# Mutating an antibody Fv against cytidine deaminase

The target, cytidine deaminase, whose residues carry no prefix below: MKTAEMLRIAREVSENAYSPYSKVRVAAVLYGEDGVYTGVNVENASFGLTVCAERIAVFKAISEGKRKFAKMLIYSPNLLPYPCGACRQVLAEFFSEDFEIIVTNGIEEEKFTLGELLPFNFKL

The starting Fv, numbered sequentially along its heavy (H:) and light (L:) chains: VH: QVQLVQSGAEVVKPGASVKVSCKASGYTFTDHIMHWVRQAPGQGLEWIGSIIPFDGRANYAQKFQGRATLTVDTSISTAYMELSRLRSDDTAVYYCTRWGPPKILTFDVWGKGTTVTVSS VL: DIVMTQTPLSLSVTPGQPASISCKSSQSLLDKDGITDLSWYLQKPGQSPQSLIYKVSNRLSGVPDRFSGSGSGTDFTLKISRVEAEDVGVYYCGQLSFLPFTFGSGTKVEIK

Folding the sequences together gives this model.
Amino acid sequence: MKTAEMLRIAREVSENAYSPYSKVRVAAVLYGEDGVYTGVNVENASFGLTVCAERIAVFKAISEGKRKFAKMLIYSPNLLPYPCGACRQVLAEFFSEDFEIIVTNGIEEEKFTLGELLPFNFKL
Amino acid sequence: QVQLVQSGAEVVKPGASVKVSCKASGYTFTDHIMHWVRQAPGQGLEWIGSIIPFDGRANYAQKFQGRATLTVDTSISTAYMELSRLRSDDTAVYYCTRWGPPKILTFDVWGKGTTVTVSS
Amino acid sequence: DIVMTQTPLSLSVTPGQPASISCKSSQSLLDKDGITDLSWYLQKPGQSPQSLIYKVSNRLSGVPDRFSGSGSGTDFTLKISRVEAEDVGVYYCGQLSFLPFTFGSGTKVEIK
Repeated sequence: MKTAEMLRIAREVSENAYSPYSKVRVAAVLYGEDGVYTGVNVENASFGLTVCAERIAVFKAISEGKRKFAKMLIYSPNLLPYPCGACRQVLAEFFSEDFEIIVTNGIEEEKFTLGELLPFNFKL
Repeated sequence: QVQLVQSGAEVVKPGASVKVSCKASGYTFTDHIMHWVRQAPGQGLEWIGSIIPFDGRANYAQKFQGRATLTVDTSISTAYMELSRLRSDDTAVYYCTRWGPPKILTFDVWGKGTTVTVSS
Repeated sequence: DIVMTQTPLSLSVTPGQPASISCKSSQSLLDKDGITDLSWYLQKPGQSPQSLIYKVSNRLSGVPDRFSGSGSGTDFTLKISRVEAEDVGVYYCGQLSFLPFTFGSGTKVEIK
């Protein structure tokens, strides 16, 4: 799937974000195994219970039995949405260090590998 | 009682940086987003950005992107705002302000402000 | 960025008389969840701002009931039913619906 198509999907689903506290809307598009899985941030008044867009996309895919993934695009109209440390650790459970992550605000675009974002992750 | 205690006034030269602190008390620091707002002399209010103390994620108005840095130290319930490459038009009072409890979607507590004067 | 336009820029009010301040936004402040985060602030002389009203019409705790907010979409009003000496200062509206947050230029209220 092309980056431009992933961005189109991300823009559309970002309207569904629940972020009454930060006002930041984030969408994630996970591509792999002939499928696309989306997530948006769902905030909670207790911030430890907030679920980021990337985790929702991954958890949806995993709960449908998918295990092989190619890349993820993370979009926000408000900022460049770098994944937080907790989200990076969750991604590291399922994705290799060379898994491609694209962050964009629709104007600027940055590409990373997961290994670049979490060089000291927990491994068993 | 909720309090936000800010650091003292600063006089700095153009091109330098300033770091303002905001110590919170009377509530669970990680439960509320902290915001920064400035007010130039004789002027209105201007939003700089916000930080979520729980995970350290910050968001900035585009005007301040690349110049402002918001951080927290949760061990001492303190938020910081650093502004770099200062210009004379950065002379202002800088306020920290807390986002209210659930269902109160506004700034409910304000610091006293920190005067930053950029003087050549 | 959403532009917030306040009128008037200043008011001189006889004690006990009403005051009304208008705030207009350059676009609707109604979000997809049906919430309008329009707030009003008072900055008394020499003090930091204090919040009076959130979500258009809700008074914060301790704010006297002579303050009331109303409006929808792009047009909002703060009313003070009877102005008292302690109400002197600069009033700001602020939109907190969409980033970046933006404020009106202020309305100075004085006693004559």

All structures, and all verdicts on whether binding rose, fell or held, were computed rather than measured.

## 1. H:I33Y + L:L96I + L:L99I

In terms of predicted binding, H:I33Y + L:L96I + L:L99I made the Fv far inferior to the starting baseline. H:I33 in CDR-H1 had rested against Y21, S22 and F47. In CDR-L3, L:L96 had made a backbone hydrogen bond to K23, and L:L99 had contacted K23, V24 and N78. The mutant could not be placed reliably on the target. A bulky ring or the new β-branching may have fitted poorly.

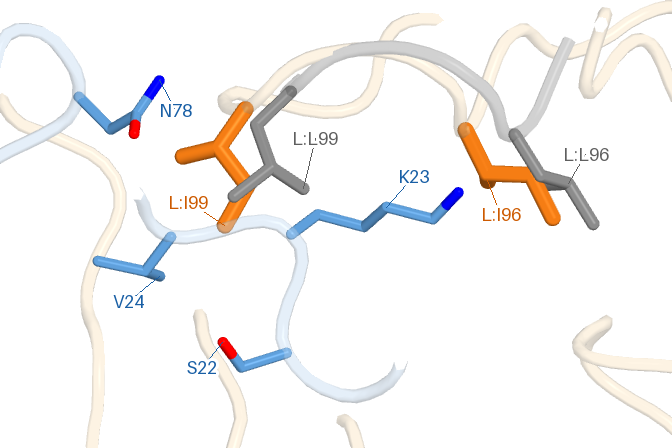
L:L99I and L:L96I near S22, K23, V24 and N78, with old side chains gray, new ones orange and target residues blue. The close-ups each come from a single predicted structure, whose polar contacts are dashed; the text counts only contacts that most of the models share.

## 2. H:P101M

Grafting H:P101M onto the baseline improved its predicted grip. The CDR-H3 proline had made no consistent contact, whereas methionine reached Y21 and F47, probably because a flexible, nonpolar chain fits well against aromatic rings. Nearby, H:W99 traded its K23 contact for a hydrogen bond to the Y21 backbone, H:P102 gained Y21 and H:L105 gained P20, although H:N59 lost its packing with L79. This mutant became the baseline.

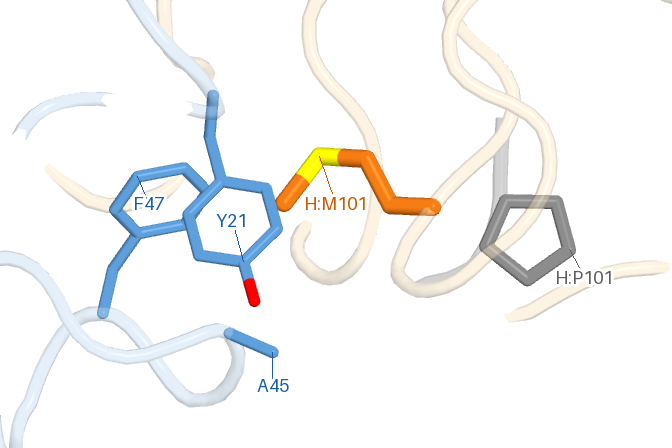
H:P101M beside Y21, A45 and F47.

## 3. H:I52M + H:M101Y + L:K32Y

After H:I52M + H:M101Y + L:K32Y, the Fv was predicted to bind much more loosely, and the baseline stood. H:I52 in CDR-H2 had leaned on F47, and H:M101 on Y21 and F47. L:K32 in CDR-L1 had lain along helical E15 and N16, hydrogen-bonding to the latter. No trustworthy complex emerged, so the damage could not be traced to any one mutation.

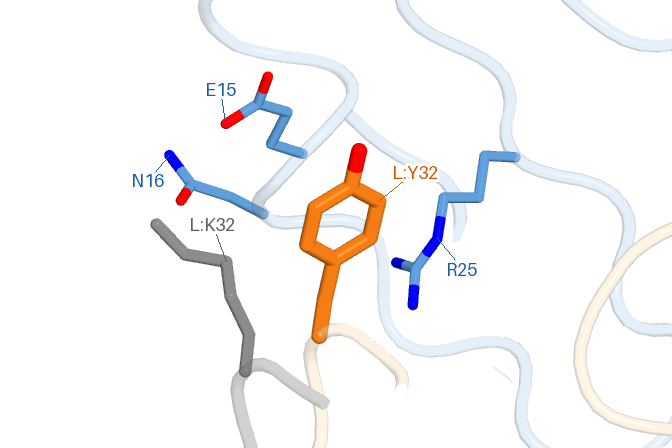
L:K32Y with E15, N16 and R25.

## 4. H:I33L + H:P102G + L:L96N

H:I33L + H:P102G + L:L96N was expected to weaken the complex greatly, and was dropped. The original residues had supplied H:I33's packing with Y21, S22 and F47, H:P102's with Y21 and A45, and L:L96's backbone bond to K23. The mutant's placement was too uncertain to read. Glycine may have loosened CDR-H3, and leucine, though an isomer of isoleucine, need not fill the same space.

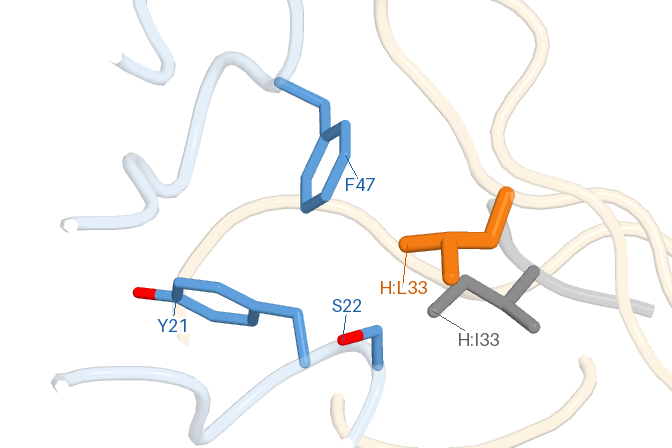
H:I33L against Y21, S22 and F47.

## 5. H:A58L + L:D33A + L:F101W

Within the Fv, H:A58L + L:D33A + L:F101W sharply decreased predicted affinity, so the baseline was kept. H:L58 only grazed L79, as alanine had, and L:W101 still lay against K23. L:A33 lost the aspartate's contact with Y18. H:R57 gained a salt bridge to E43, but H:P102 slipped off Y21 and H:L105 off P20. The new ion pair apparently could not make up for the lost packing.

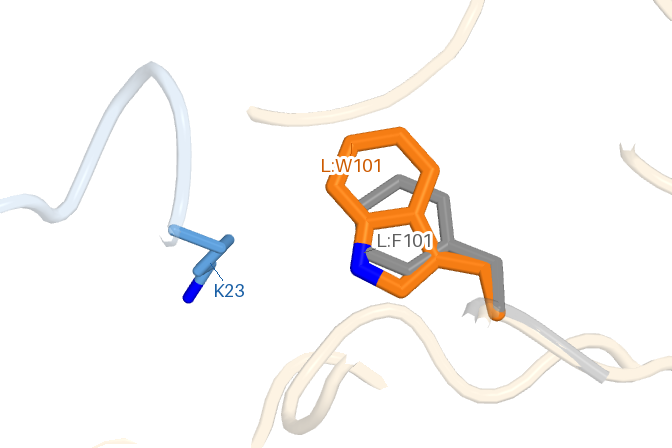
L:F101W next to K23.

## 6. H:M101G + L:K32D

Relative to the baseline, H:M101G + L:K32D greatly weakened the modelled association, and neither mutation was retained. No dependable binding geometry was found. Glycine removed the side chain that had reached Y21 and F47, while aspartate put a short acid where lysine had met E15 and N16. Lost packing and repulsion from E15 were both plausible causes.

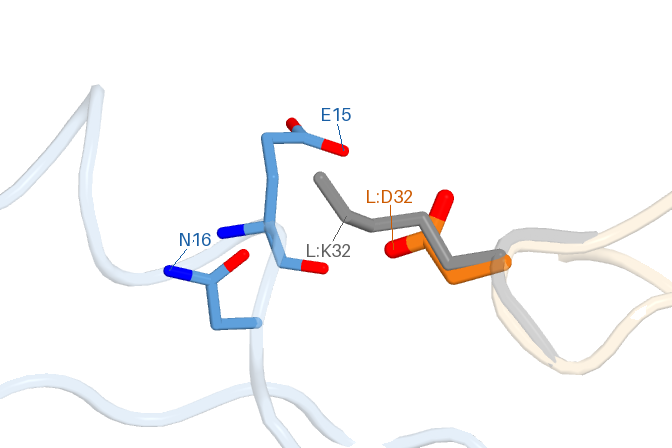
L:K32D near E15 and N16, with the mutant laid onto the earlier design's pose.

## 7. H:R57M + H:W99F

In terms of predicted binding, H:R57M + H:W99F made the Fv superior to the baseline, which it replaced. H:R57 in CDR-H2 had lacked a stable partner, but methionine settled against V24 and L79, an aliphatic patch suited to an uncharged chain. In CDR-H3, H:F99 packed against Y21 in place of tryptophan's hydrogen bond to that residue's backbone. H:L105 lost P20. Added nonpolar contact probably drove the gain, though each mutation's share was unknown.

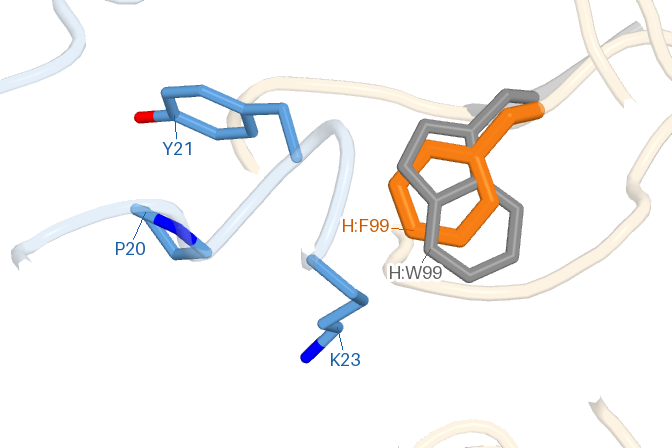
H:W99F with P20, Y21 and K23.

## 8. H:D31E + L:L96K + L:L99Y

Grafting H:D31E + L:L96K + L:L99Y onto the baseline loosened its predicted grip considerably, and the mutant was discarded. H:E31 merely brushed A45 and F47, little more than aspartate had done. L:K96 lost the backbone bond to K23, and L:Y99 kept V24 and N78 but let go of K23. L:D31 gained a salt bridge to K23 and H:N59 packed with L79, while H:M57 lost V24 and L:D33 lost Y18. Disturbing CDR-L3's hold on K23, partly by setting another positive charge nearby, may have been the main cost.

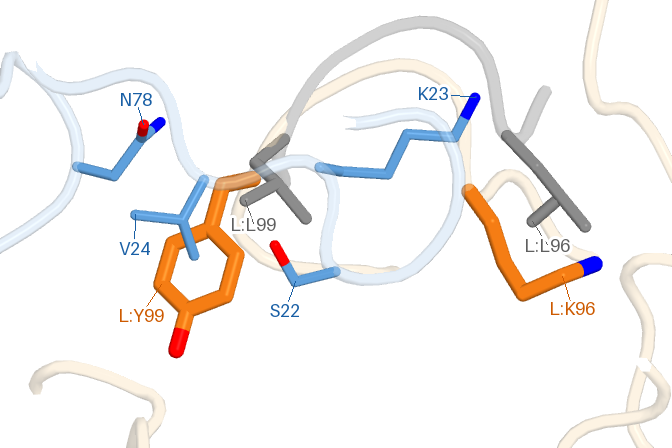
L:L99Y and L:L96K around S22, K23, V24 and N78.

## 9. H:F99M

After H:F99M, the Fv was predicted to bind more loosely, so phenylalanine stayed. Methionine did not maintain the contact with Y21, and L:D33 also came away from Y18. Hydrophobicity alone seemed insufficient here: tryptophan and phenylalanine had both engaged Y21, suggesting a preference for a large, flat ring.

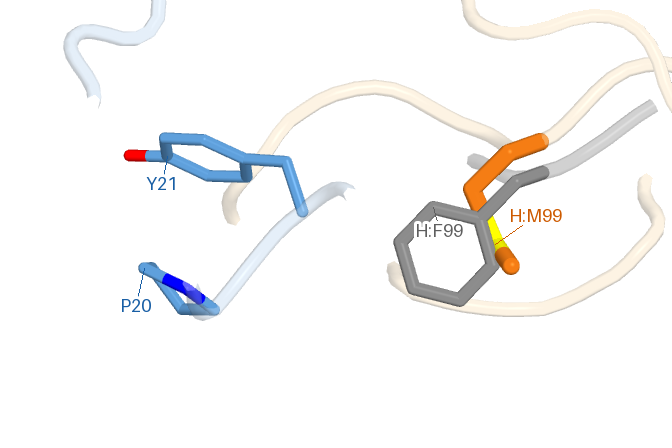
H:F99M near P20 and Y21.

## 10. L:L96E

L:L96E was expected to leave the complex about as strong as before, and the baseline was not replaced. Glutamate preserved the hydrogen bond to K23, which used the Fv's backbone and evidently did not require leucine. H:P102 lost A45 and L:D33 lost Y18 at no clear cost, so the Y18 contact was unlikely to explain much on its own.

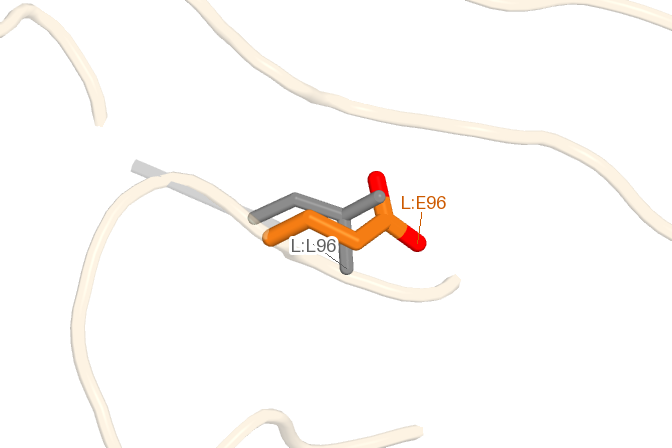
L:L96E, with no target residue close enough to be drawn.

## 11. H:I33E

Within the Fv, H:I33E decreased predicted affinity and was not carried forward. Glutamate hydrogen-bonded to the S22 backbone and still touched F47, but gave up isoleucine's packing with Y21 and S22. L:D33 again lost Y18. The hydrogen bond probably did not repay the cost of stripping water from a carboxylate beside aromatic rings.

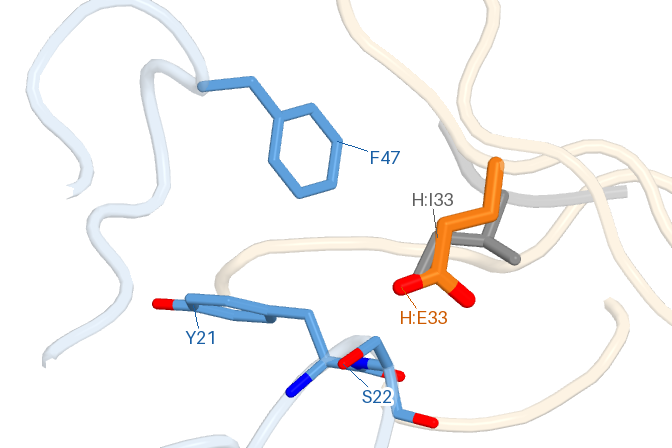
H:I33E among Y21, S22 and F47.

## 12. H:T30V + H:N59V + H:G100R

Relative to the baseline, H:T30V + H:N59V + H:G100R strengthened the modelled association, and all three were carried forward. H:N59 in CDR-H2 had only skimmed V24 and L79, whereas valine sat firmly against V24 and N78. H:V30 grazed F47 just as threonine had, and position H:100 had no lasting target contact as either glycine or arginine. The nonpolar fit at H:59 was the most visible explanation, but it was never tested alone.

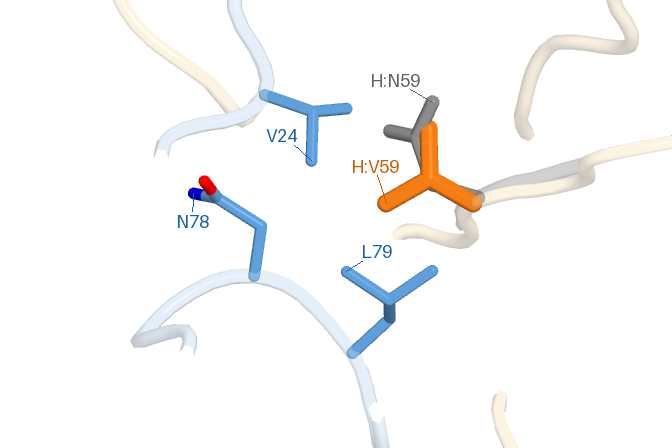
H:N59V beside V24, N78 and L79.

## 13. H:I52G + H:F54W + H:L105D

In terms of predicted binding, H:I52G + H:F54W + H:L105D left the Fv far inferior to the baseline, which was retained. Glycine abandoned H:I52's contact with F47. H:W54 kept F47 but lost G48, and H:D105 only brushed P20 and Y21, where leucine had packed against Y21. L:D33 lost Y18 too. Thinning the nonpolar cover on both F47 and Y21 probably accounted for much of the drop.

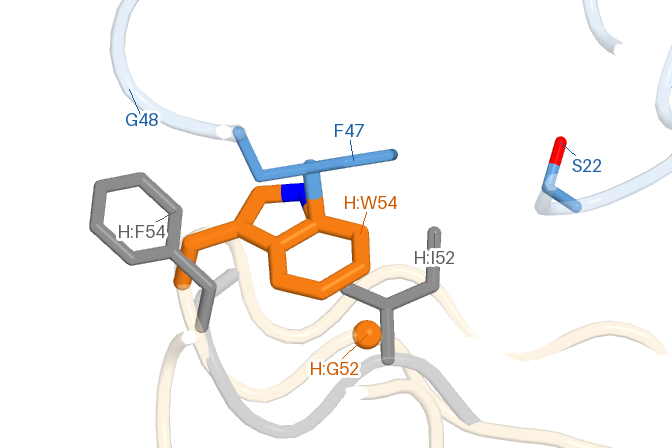
H:F54W and H:I52G near S22, F47 and G48.

## 14. H:I33H + H:P102L

Grafting H:I33H + H:P102L onto the baseline markedly loosened its predicted grip, and both were rejected. Histidine kept isoleucine's contacts with Y21, S22 and F47 and added a hydrogen bond to the Y21 backbone. H:L102 held A45 but lost Y21, and H:M101 lost a contact it had by then made with A45. These modest shifts did not fully explain so large a fall. Burying a polar ring or losing proline's restraint on CDR-H3 may have contributed.

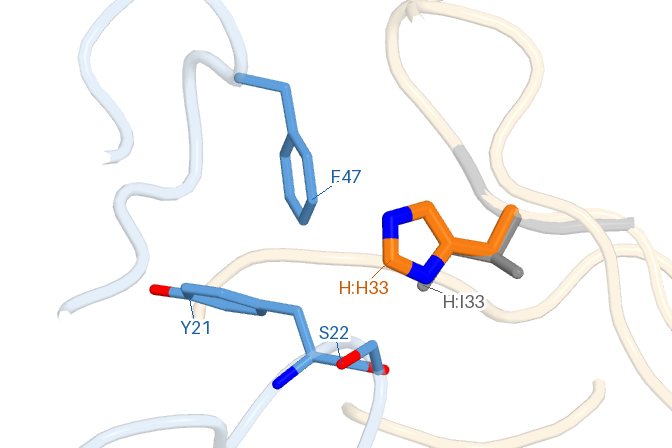
H:I33H with Y21, S22 and F47.

## 15. H:L105K + L:S97K

After H:L105K + L:S97K, the Fv was predicted to bind less tightly, leaving the baseline in place. H:K105 still lay against Y21 but brought its positive charge close to K23. L:K97 in CDR-L3 made only glancing contact with K23, as serine had. L:K32 lost its packing with N16, and L:D33 with Y18. Charge repulsion around K23 was a reasonable suspect.

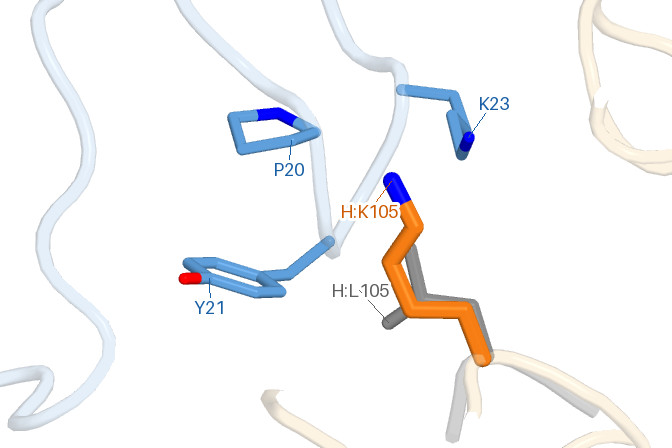
H:L105K near P20, Y21 and K23.

## 16. H:F99V

H:F99V was expected to weaken the complex severely, and was set aside. Valine made no sustained contact with the target, and L:D33 lost Y18. Methionine had lost the same contacts with a milder penalty, so the contacts did not explain the difference. The smaller, β-branched valine may have left a larger gap or supported CDR-H3 less well.

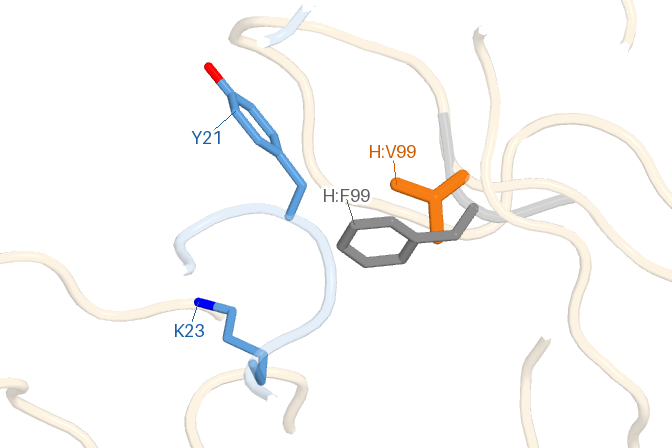
H:F99V with Y21 and K23.

## 17. H:V30T + H:F54R + L:F101L

Within the Fv, H:V30T + H:F54R + L:F101L decreased predicted affinity, and the baseline remained. The restored H:T30 still just grazed F47. H:R54 kept phenylalanine's contacts with F47 and G48, but placed a charge on that nonpolar surface. In CDR-L3, L:L101 no longer held K23, whose long side chain had lain against the phenylalanine. Losing either aromatic ring could have been responsible.

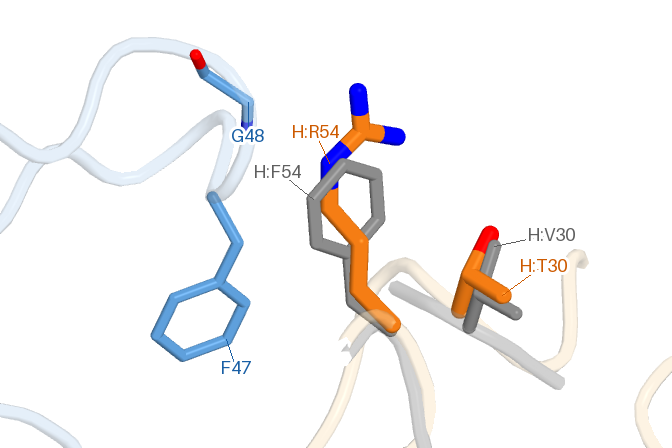
H:F54R and H:V30T near F47 and G48.

## The final design and what the target favors

The best design was mutant 12, predicted to bind far better than the start, with a confidently modelled interface. It carried H:T30V + H:R57M + H:N59V + H:W99F + H:G100R + H:P101M.

Its sequence: VH: QVQLVQSGAEVVKPGASVKVSCKASGYTFVDHIMHWVRQAPGQGLEWIGSIIPFDGMAVYAQKFQGRATLTVDTSISTAYMELSRLRSDDTAVYYCTRFRMPKILTFDVWGKGTTVTVSS VL: DIVMTQTPLSLSVTPGQPASISCKSSQSLLDKDGITDLSWYLQKPGQSPQSLIYKVSNRLSGVPDRFSGSGSGTDFTLKISRVEAEDVGVYYCGQLSFLPFTFGSGTKVEIK

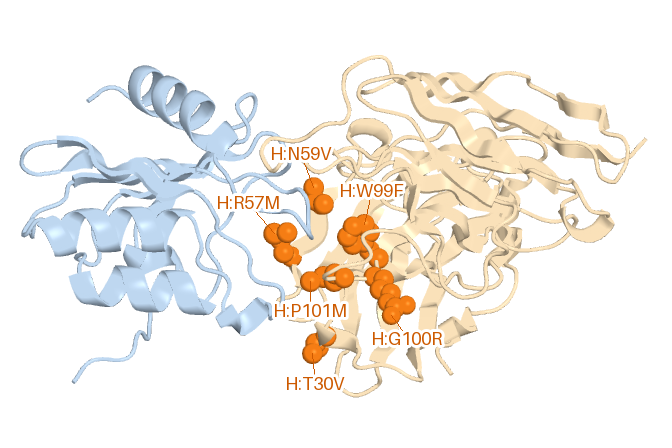
The whole final complex, with the target pale blue, the Fv pale orange and side chains that differ from the start as orange spheres.

The predictions favored well-fitted nonpolar side chains around Y21 and F47. Single mutants gave the clearest evidence, supporting methionine over proline at H:101, phenylalanine over methionine or valine at H:99, and isoleucine over glutamate at H:33. H:I52, H:F54, H:P102 and H:L105 completed this surface, though they were only changed in combination. Beside it, the favored designs placed the aliphatic H:M57 and H:V59 against V24, with L79 and N78 respectively.

The light chain held K23 through a salt bridge from L:D37, which was never mutated, packing from L:L99 and L:F101, and a backbone hydrogen bond from L:96, where glutamate served about as well as leucine. L:K32 added a lysine against E15 and N16.

The models argued against shrinking the residues that cover Y21 and F47, putting charged or polar groups in their place, or adding positive charge near K23. A new hydrogen bond or salt bridge did not rescue mutants that gave up this close packing.